Researcher: A phenylalanine on a loop near the C terminus stands out in this site on HicA, the toxin of a bacterial toxin-antitoxin pair.

The target sequence is: MVSTKHKKIYDKIFKDPITPIDWPKIESMLVALGAEVEETKGSGVSFFLNNVQANFHRPHPGNEAKRYVVKKLREFLTAAQVRFDSDDGGN

The starting nanobody is: QVQLVESGGGLVQAGGSLRLSCAASGISVEDSVMAWYRQDPGKQRALVARINVFGQTYYDDSVKGRFTISRDNAKNTVHLQMNSLKPEDTAVYYCNAHDHDTLERYWGQGTQVTVSS

Modelled complex:
Amino acid sequence: MVSTKHKKIYDKIFKDPITPIDWPKIESMLVALGAEVEETKGSGVSFFLNNVQANFHRPHPGNEAKRYVVKKLREFLTAAQVRFDSDDGGN
Amino acid sequence: QVQLVESGGGLVQAGGSLRLSCAASGISVEDSVMAWYRQDPGKQRALVARINVFGQTYYDDSVKGRFTISRDNAKNTVHLQMNSLKPEDTAVYYCNAHDHDTLERYWGQGTQVTVSS
């Protein structure tokens, strides 16, 4: 189920201890949440979600987001007020 | 093969209402992030309303409380209910689909909304 795989990635971002997460799966989840994506020069990428912006570099070499990136993702999702556990009135 | 076709635009007096529709083919509205954007002459398209794959909605502050985005999964259609229209809502409105697996974005051809004072 589409929502189940993205919810797992979201939960992984917020779970301690932090483990590396596959960057393409993170990007897919951000888009599923409604993030707009803007490619910047080099490996740069910007996400815009709910009037919040965050700038990242796609992992190189490899494809895993590591501890620093996962912490930045927590901050971004928190600032954008993205949660999966909203009640009927919140959507 | 993907097509998005907007309808429901037109001329309306300030304070009036319009309902925009976006009929999708070749892509599932239920499994996509669906959005309405507006474009003013000489400007980039700006997000008006979005409904993500989880059913969560987001609205630009200028339309919050006046516009409502919704999906009809059975008809593979997205709507924008536009109430309490103002002259500044005048723009071309575009339906957008964003596929979260392929990351591809698809656009309709747009529908003109004109609000007279």

How do they meet?

Modeller: All structures and effects on binding here are computed predictions, presumably reasonable but not measured. Numbering runs sequentially along each chain, not by an antibody scheme. The binder's CDR2 covers a helix end at target Ala32, Leu33 and Gly34 and reaches that phenylalanine, Phe84. CDR3 lies against target Glu27, Val31 and the N-terminal helix. Each round alters the incumbent, the best binder so far.

Researcher: Does Thr57Gln in CDR2 improve recognition of the target?

Modeller: No, predicted recognition is about the same. Neither side chain keeps in contact with the target, and the starting design remains the incumbent.

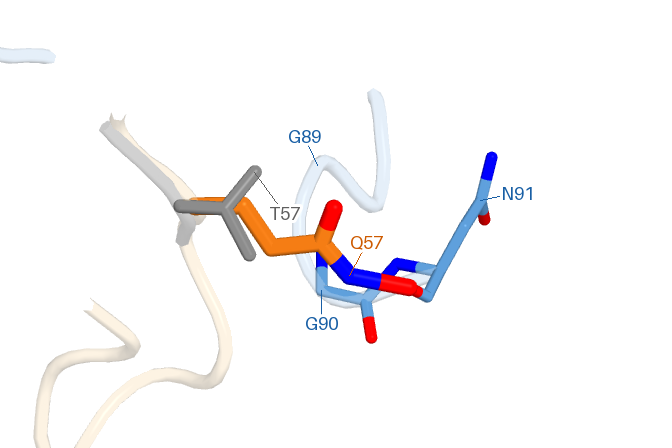
Thr57Gln near target Gly89, Gly90 and Asn91, with the old side chain gray, the new one orange and target residues blue. Here and below, any dashes link polar atoms that lie close in one sampled model; only those that persist from model to model count as bonds in the text.

Researcher: Does Arg105Gln in CDR3 make the association less stable?

Modeller: No, the modelled association becomes more stable, and Gln105 is carried forward. A glancing contact with target Glu36 disappears, while binder Val53 gains packing against target Val2. The benefit may be indirect.

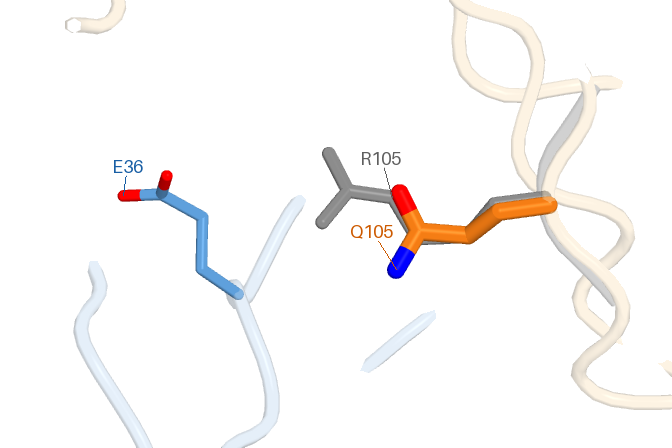
Arg105Gln beside target Glu36.

Researcher: How do Thr57Leu and Tyr58Phe in CDR2 affect binding?

Modeller: Favourably: predicted binding improves, and both join the incumbent. Leu57 grazes target Gly89, and the ring at 58, now without its hydroxyl, extends its packing from target Asn50 to Asn51. Either substitution could be responsible.

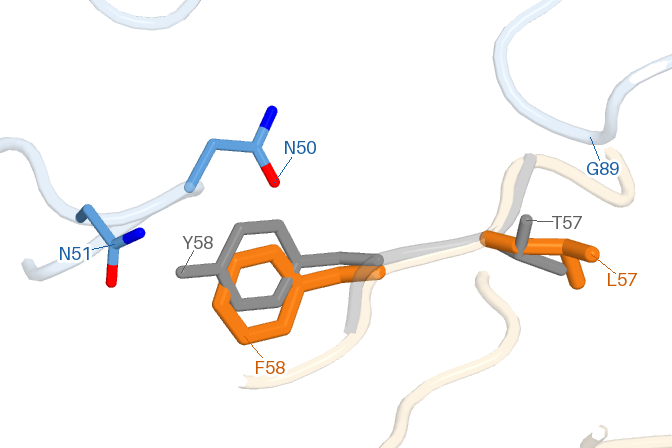
Thr57Leu and Tyr58Phe with target Asn50, Asn51 and Gly89.

Researcher: Do Arg50Tyr in CDR2 and His100Trp in CDR3 improve recognition?

Modeller: No, predicted recognition worsens greatly, with no reliable placement of the binder. Arg50 normally hydrogen-bonds to target Asn50, while His100 fits against target Val2, Val31 and Ala32 and bonds to His6. Larger rings may disrupt either arrangement.

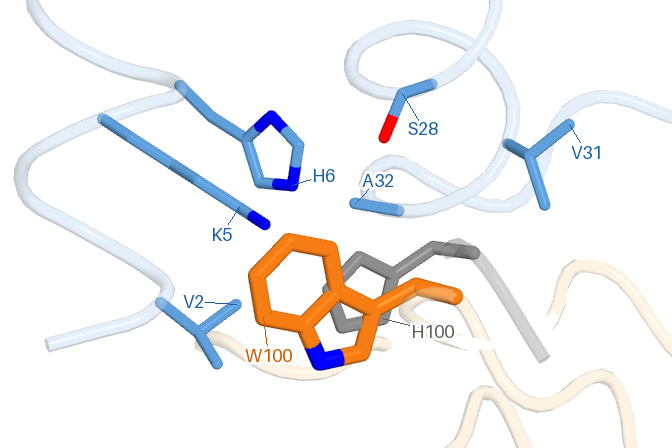
His100Trp laid onto the earlier pose, near target Val2, His6, Val31 and Ala32.

Researcher: Does Phe54Ser in CDR2 destabilise the association?

Modeller: Yes, it is predicted to be far less stable, and its geometry becomes uncertain. Phe54 nestles among target Ser3, His6, Ala32, Leu33 and Phe84. A small polar serine presumably leaves that largely hydrophobic pocket unfilled.

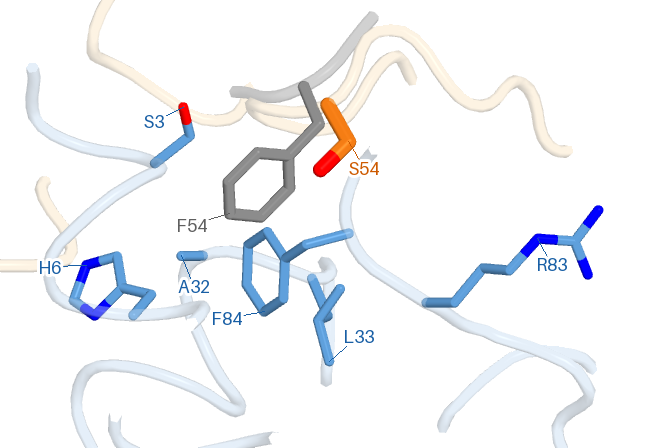
Phe54Ser among target His6, Ala32, Leu33 and Phe84.

Researcher: What is the effect of Leu57Ile with His100Arg?

Modeller: Very unfavourable: computed binding suffers, and no dependable pose emerges. Leu57 only brushes the target, so I suspect that long, charged arginine fits poorly in the histidine's place beside target His6, but the pair does not isolate it.

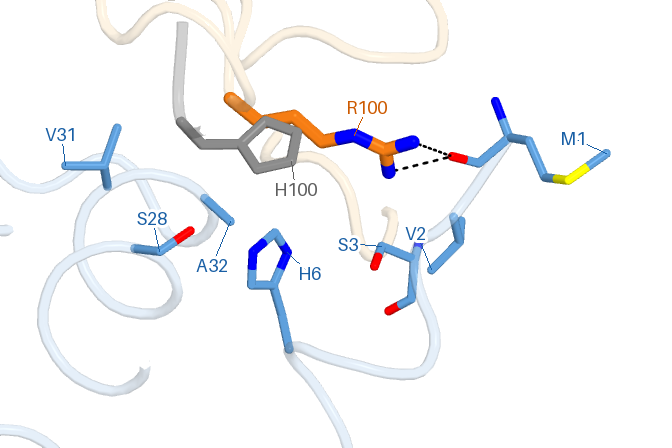
His100Arg near target Val2, His6, Ser28 and Val31.

Researcher: Do Phe54Asp and Leu57Ile confer better recognition?

Modeller: No, modelled recognition is far worse, and the binder's position is unresolved. Putting a carboxylate where the ring meets target Leu33 and Phe84 is probably costly, although Ile57 may contribute.

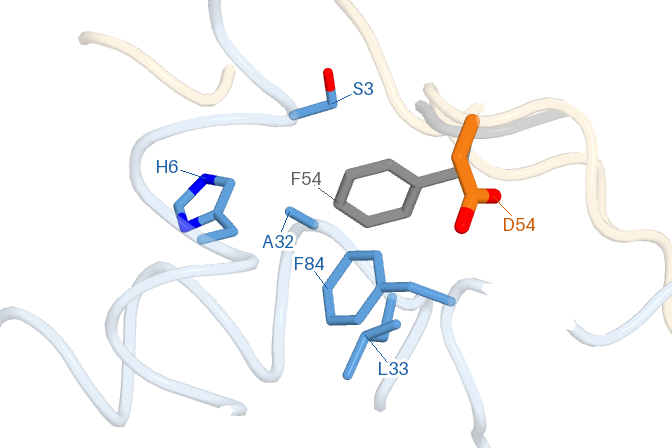
Phe54Asp laid onto the earlier pose, with target His6, Leu33 and Phe84.

Researcher: Does Asn52Asp in CDR2 make the complex less stable?

Modeller: Yes, far less stable in the prediction. Packing against target Leu33 survives, but the hydrogen bond to its backbone goes. Asparagine's amide can donate to a carbonyl at a helix end. Aspartate, though similar in shape, cannot, and its charge is probably unwelcome there.

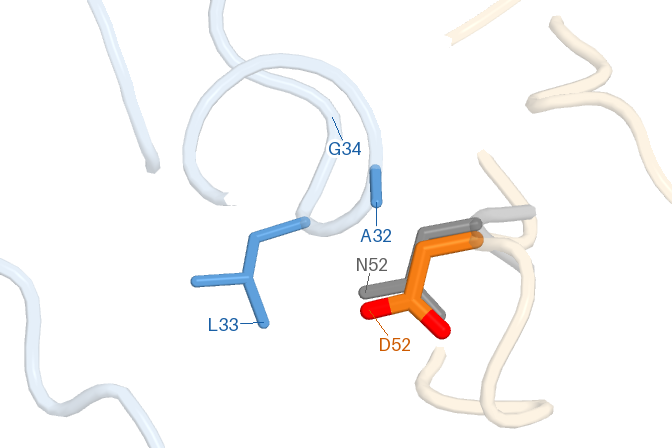
Asn52Asp beside target Ala32, Leu33 and Gly34.

Researcher: Characterise the effect of Val53Phe with Phe54Asn.

Modeller: Unfavourable: predicted binding suffers badly, leaving no trustworthy arrangement. In the incumbent, Val53 rests on target Ala32, and their backbones share a hydrogen bond. A ring at 53 apparently cannot make up for removing the one at 54, and may itself crowd the helix.

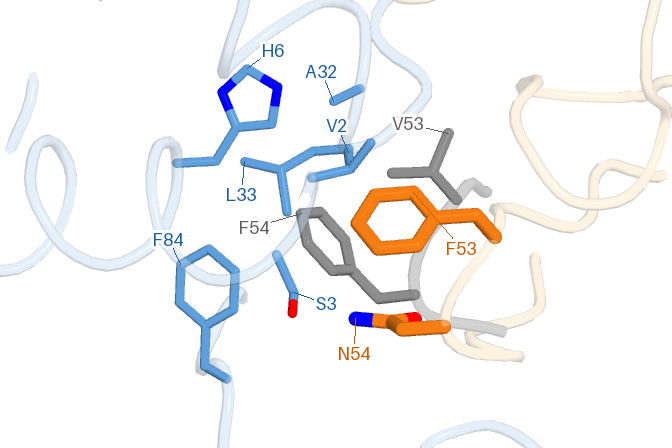
Val53Phe and Phe54Asn laid onto the earlier pose, near target Val2, Ala32, Leu33 and Phe84.

Researcher: Does Phe58His, with Leu103Phe in CDR3, improve recognition?

Modeller: No, computed recognition falls sharply. His58 only skims target Asn50 and Asn51, where phenylalanine packs. Phe103 keeps leucine's contacts with target Glu27 and Val31 and adds Ser28, so wider contact there does not rescue the pair.

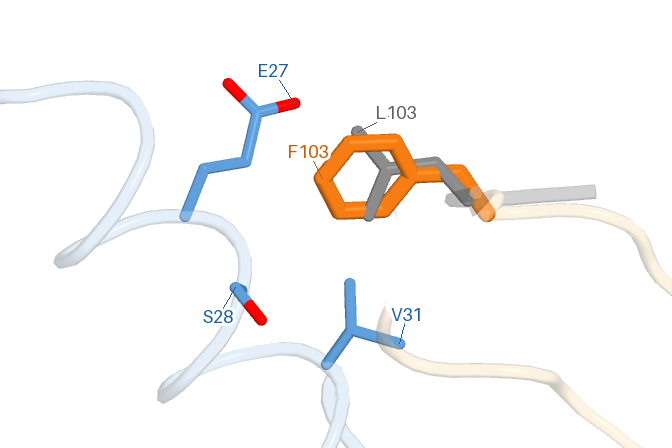
Leu103Phe against target Glu27, Ser28 and Val31.

Researcher: Do Phe58Tyr and Leu103Tyr weaken the association?

Modeller: Yes, it is expected to be much weaker. Tyr58 hydrogen-bonds to target Asn51, Tyr103 adds target Ser28, and binder Asp31 meets target Val2, but binder Tyr37 loses its packing on target Glu36. Bulk at 103 may shift the binder unhelpfully.

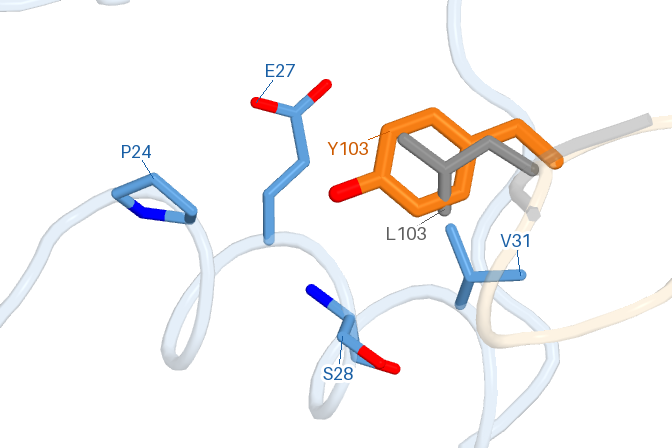
Leu103Tyr with target Pro24, Glu27, Ser28 and Val31.

Researcher: What do Asn52Ile and Val53Trp do to binding?

Modeller: Predicted binding suffers greatly, and the complex has no convincing geometry. Isoleucine cannot supply the side-chain hydrogen bond to target Leu33, and tryptophan may be too large for valine's seat on target Ala32.

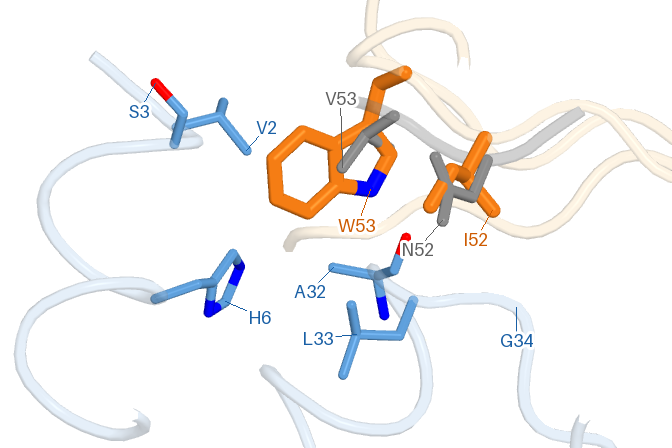
Asn52Ile and Val53Trp laid onto the earlier pose, near target Val2, Ala32, Leu33 and Gly34.

Researcher: Is recognition improved by Leu57Arg and Leu103Val?

Modeller: No, it is predicted to be much poorer. Arg57 finds no lasting partner, and residue 103 leaves target Glu27 and Val31 for Val37. Despite new contacts elsewhere, binder Tyr37 loses packing on target Glu36, and binder His100 loses packing on target His6 and its backbone bond to Ser28. The interface seems to slip.

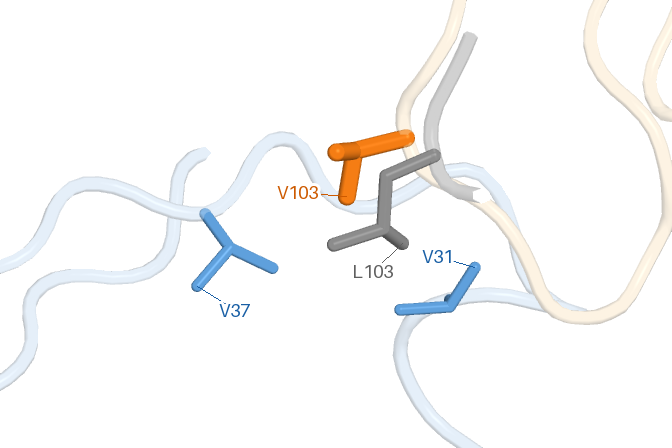
Leu103Val with target Val31 and Val37, the old binder laid onto the new pose.

Researcher: Do Arg50Lys and Phe58Ile make the association less stable?

Modeller: Yes, modelled stability drops. Lys50 bonds to the backbone of target Gly34 instead of to Asn50. Ile58 gives up target Asn50 and Asn51 for a faint touch on Leu33, and binder Tyr37 loses its hydrogen bond to target Glu36. Releasing the asparagine loop plausibly contributes.

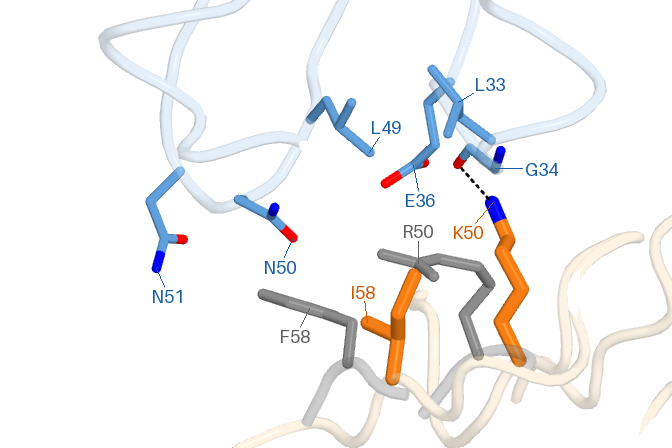
Arg50Lys and Phe58Ile near target Leu33, Gly34, Asn50 and Asn51.

Researcher: Characterise the effect of Phe54Trp with His100Tyr.

Modeller: Strongly unfavourable for predicted binding. Trp54 keeps target Leu33 and Phe84 but trades Ser3, His6 and Ala32 for Val2, Tyr10 and Arg83. Tyr100 still lies against target His6 but no longer hydrogen-bonds to it. Being aromatic is apparently not enough at one or both positions.

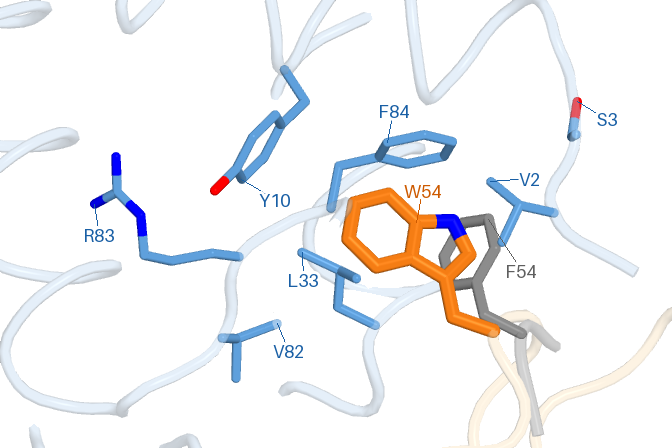
Phe54Trp among target Val2, Tyr10, Leu33, Arg83 and Phe84.

Researcher: Does Val33Leu in CDR1, with Leu103Gln, improve recognition?

Modeller: No, computed recognition is far worse, and the binder cannot be placed with confidence. Val33 sits against target Ala32 and Gly34, where a longer side chain may not fit. Polar glutamine may also suit target Val31 less well than leucine does.

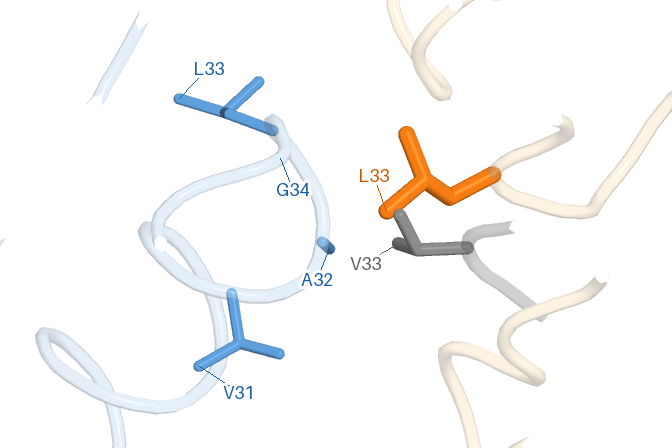
Val33Leu beside target Val31, Ala32, Leu33 and Gly34.

Researcher: Do Glu30Asp and Ser32Thr in CDR1 destabilise the complex?

Modeller: No, it is predicted to become more stable, and both enter the incumbent. Neither position holds a target contact before or after, and binder His100 loses its packing on target His6. The contacts do not explain this gain.

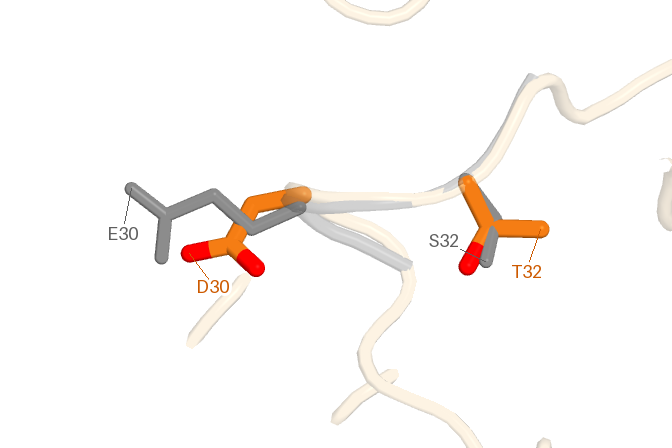
Glu30Asp and Ser32Thr, with no target residue close enough to draw.

Researcher: How do Asp99Ser and Gln105Lys in CDR3 affect binding?

Modeller: Neutrally: predicted binding is essentially unaltered, so the incumbent stays. Residue 99 still just brushes target Val31. Lys105 gains a hydrogen bond to the backbone of target Val37, and binder His98 packs against that valine, without evident benefit.

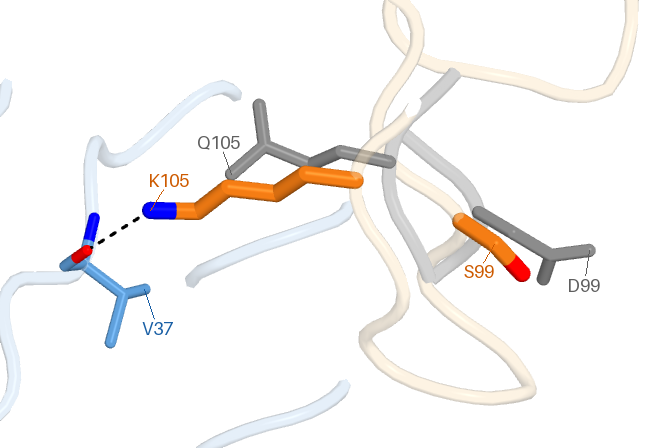
Asp99Ser and Gln105Lys with target Val37.

Researcher: Do Phe58Leu and Asp99Tyr improve recognition?

Modeller: No, modelled recognition worsens. Leu58 scarcely reaches target Asn50 and Asn51, and Tyr99, like aspartate, only grazes target Val31. Binder His98 gains target Val37, while binder Leu47 loses target Glu36. Losing the flat ring at 58 is a plausible cause, though not an isolated one.

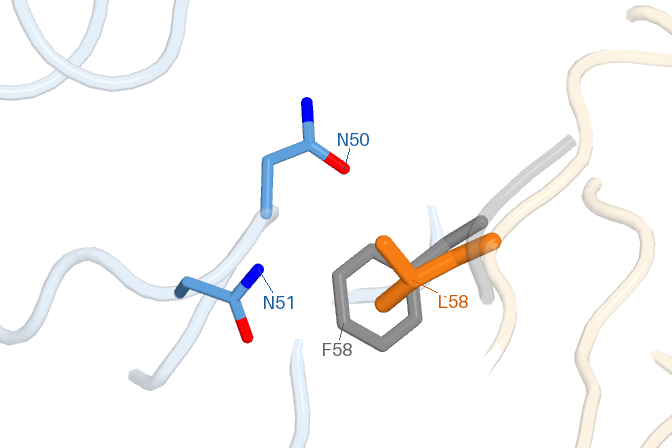
Phe58Leu beside target Asn50 and Asn51.

Researcher: Which design is best overall?

Modeller: The one carrying Glu30Asp, Ser32Thr, Thr57Leu, Tyr58Phe and Arg105Gln. It is predicted to bind far better than the start, with a confidently modelled interface.

Its sequence is: QVQLVESGGGLVQAGGSLRLSCAASGISVDDTVMAWYRQDPGKQRALVARINVFGQLFYDDSVKGRFTISRDNAKNTVHLQMNSLKPEDTAVYYCNAHDHDTLEQYWGQGTQVTVSS

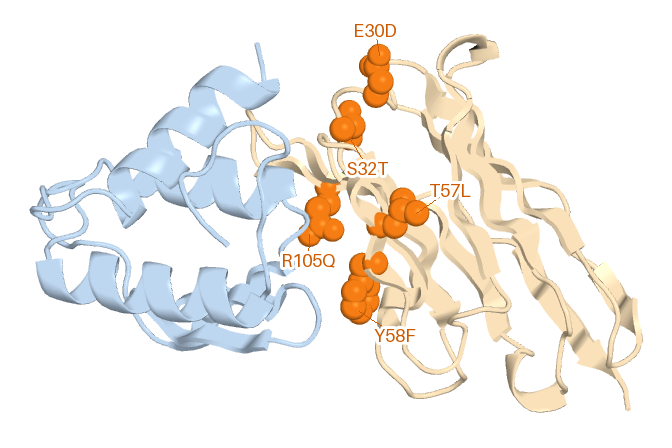
The final complex, with the target pale blue, the binder pale orange and the side chains that differ from the start as orange spheres.

Researcher: What does this target want from a binder?

Modeller: The predictions favour a close fit around the target's helix end. The clearest evidence is for binder Phe54, filling the pocket by target Leu33 and Phe84, and binder Asn52, a neutral donor to the target backbone. Paired substitutions suggest keeping the binder's compact valines at 33 and 53, Arg50 and Phe58 against the asparagine loop, His100 bonded to target His6, and the medium-sized, hydrophobic Leu103 on target Val31.

They disfavour small polar or charged residues at 54, aspartate at 52 and, less certainly, larger rings at 53, 54, 100 or 103. The predicted gains come from modest changes around the rim that leave this core in place.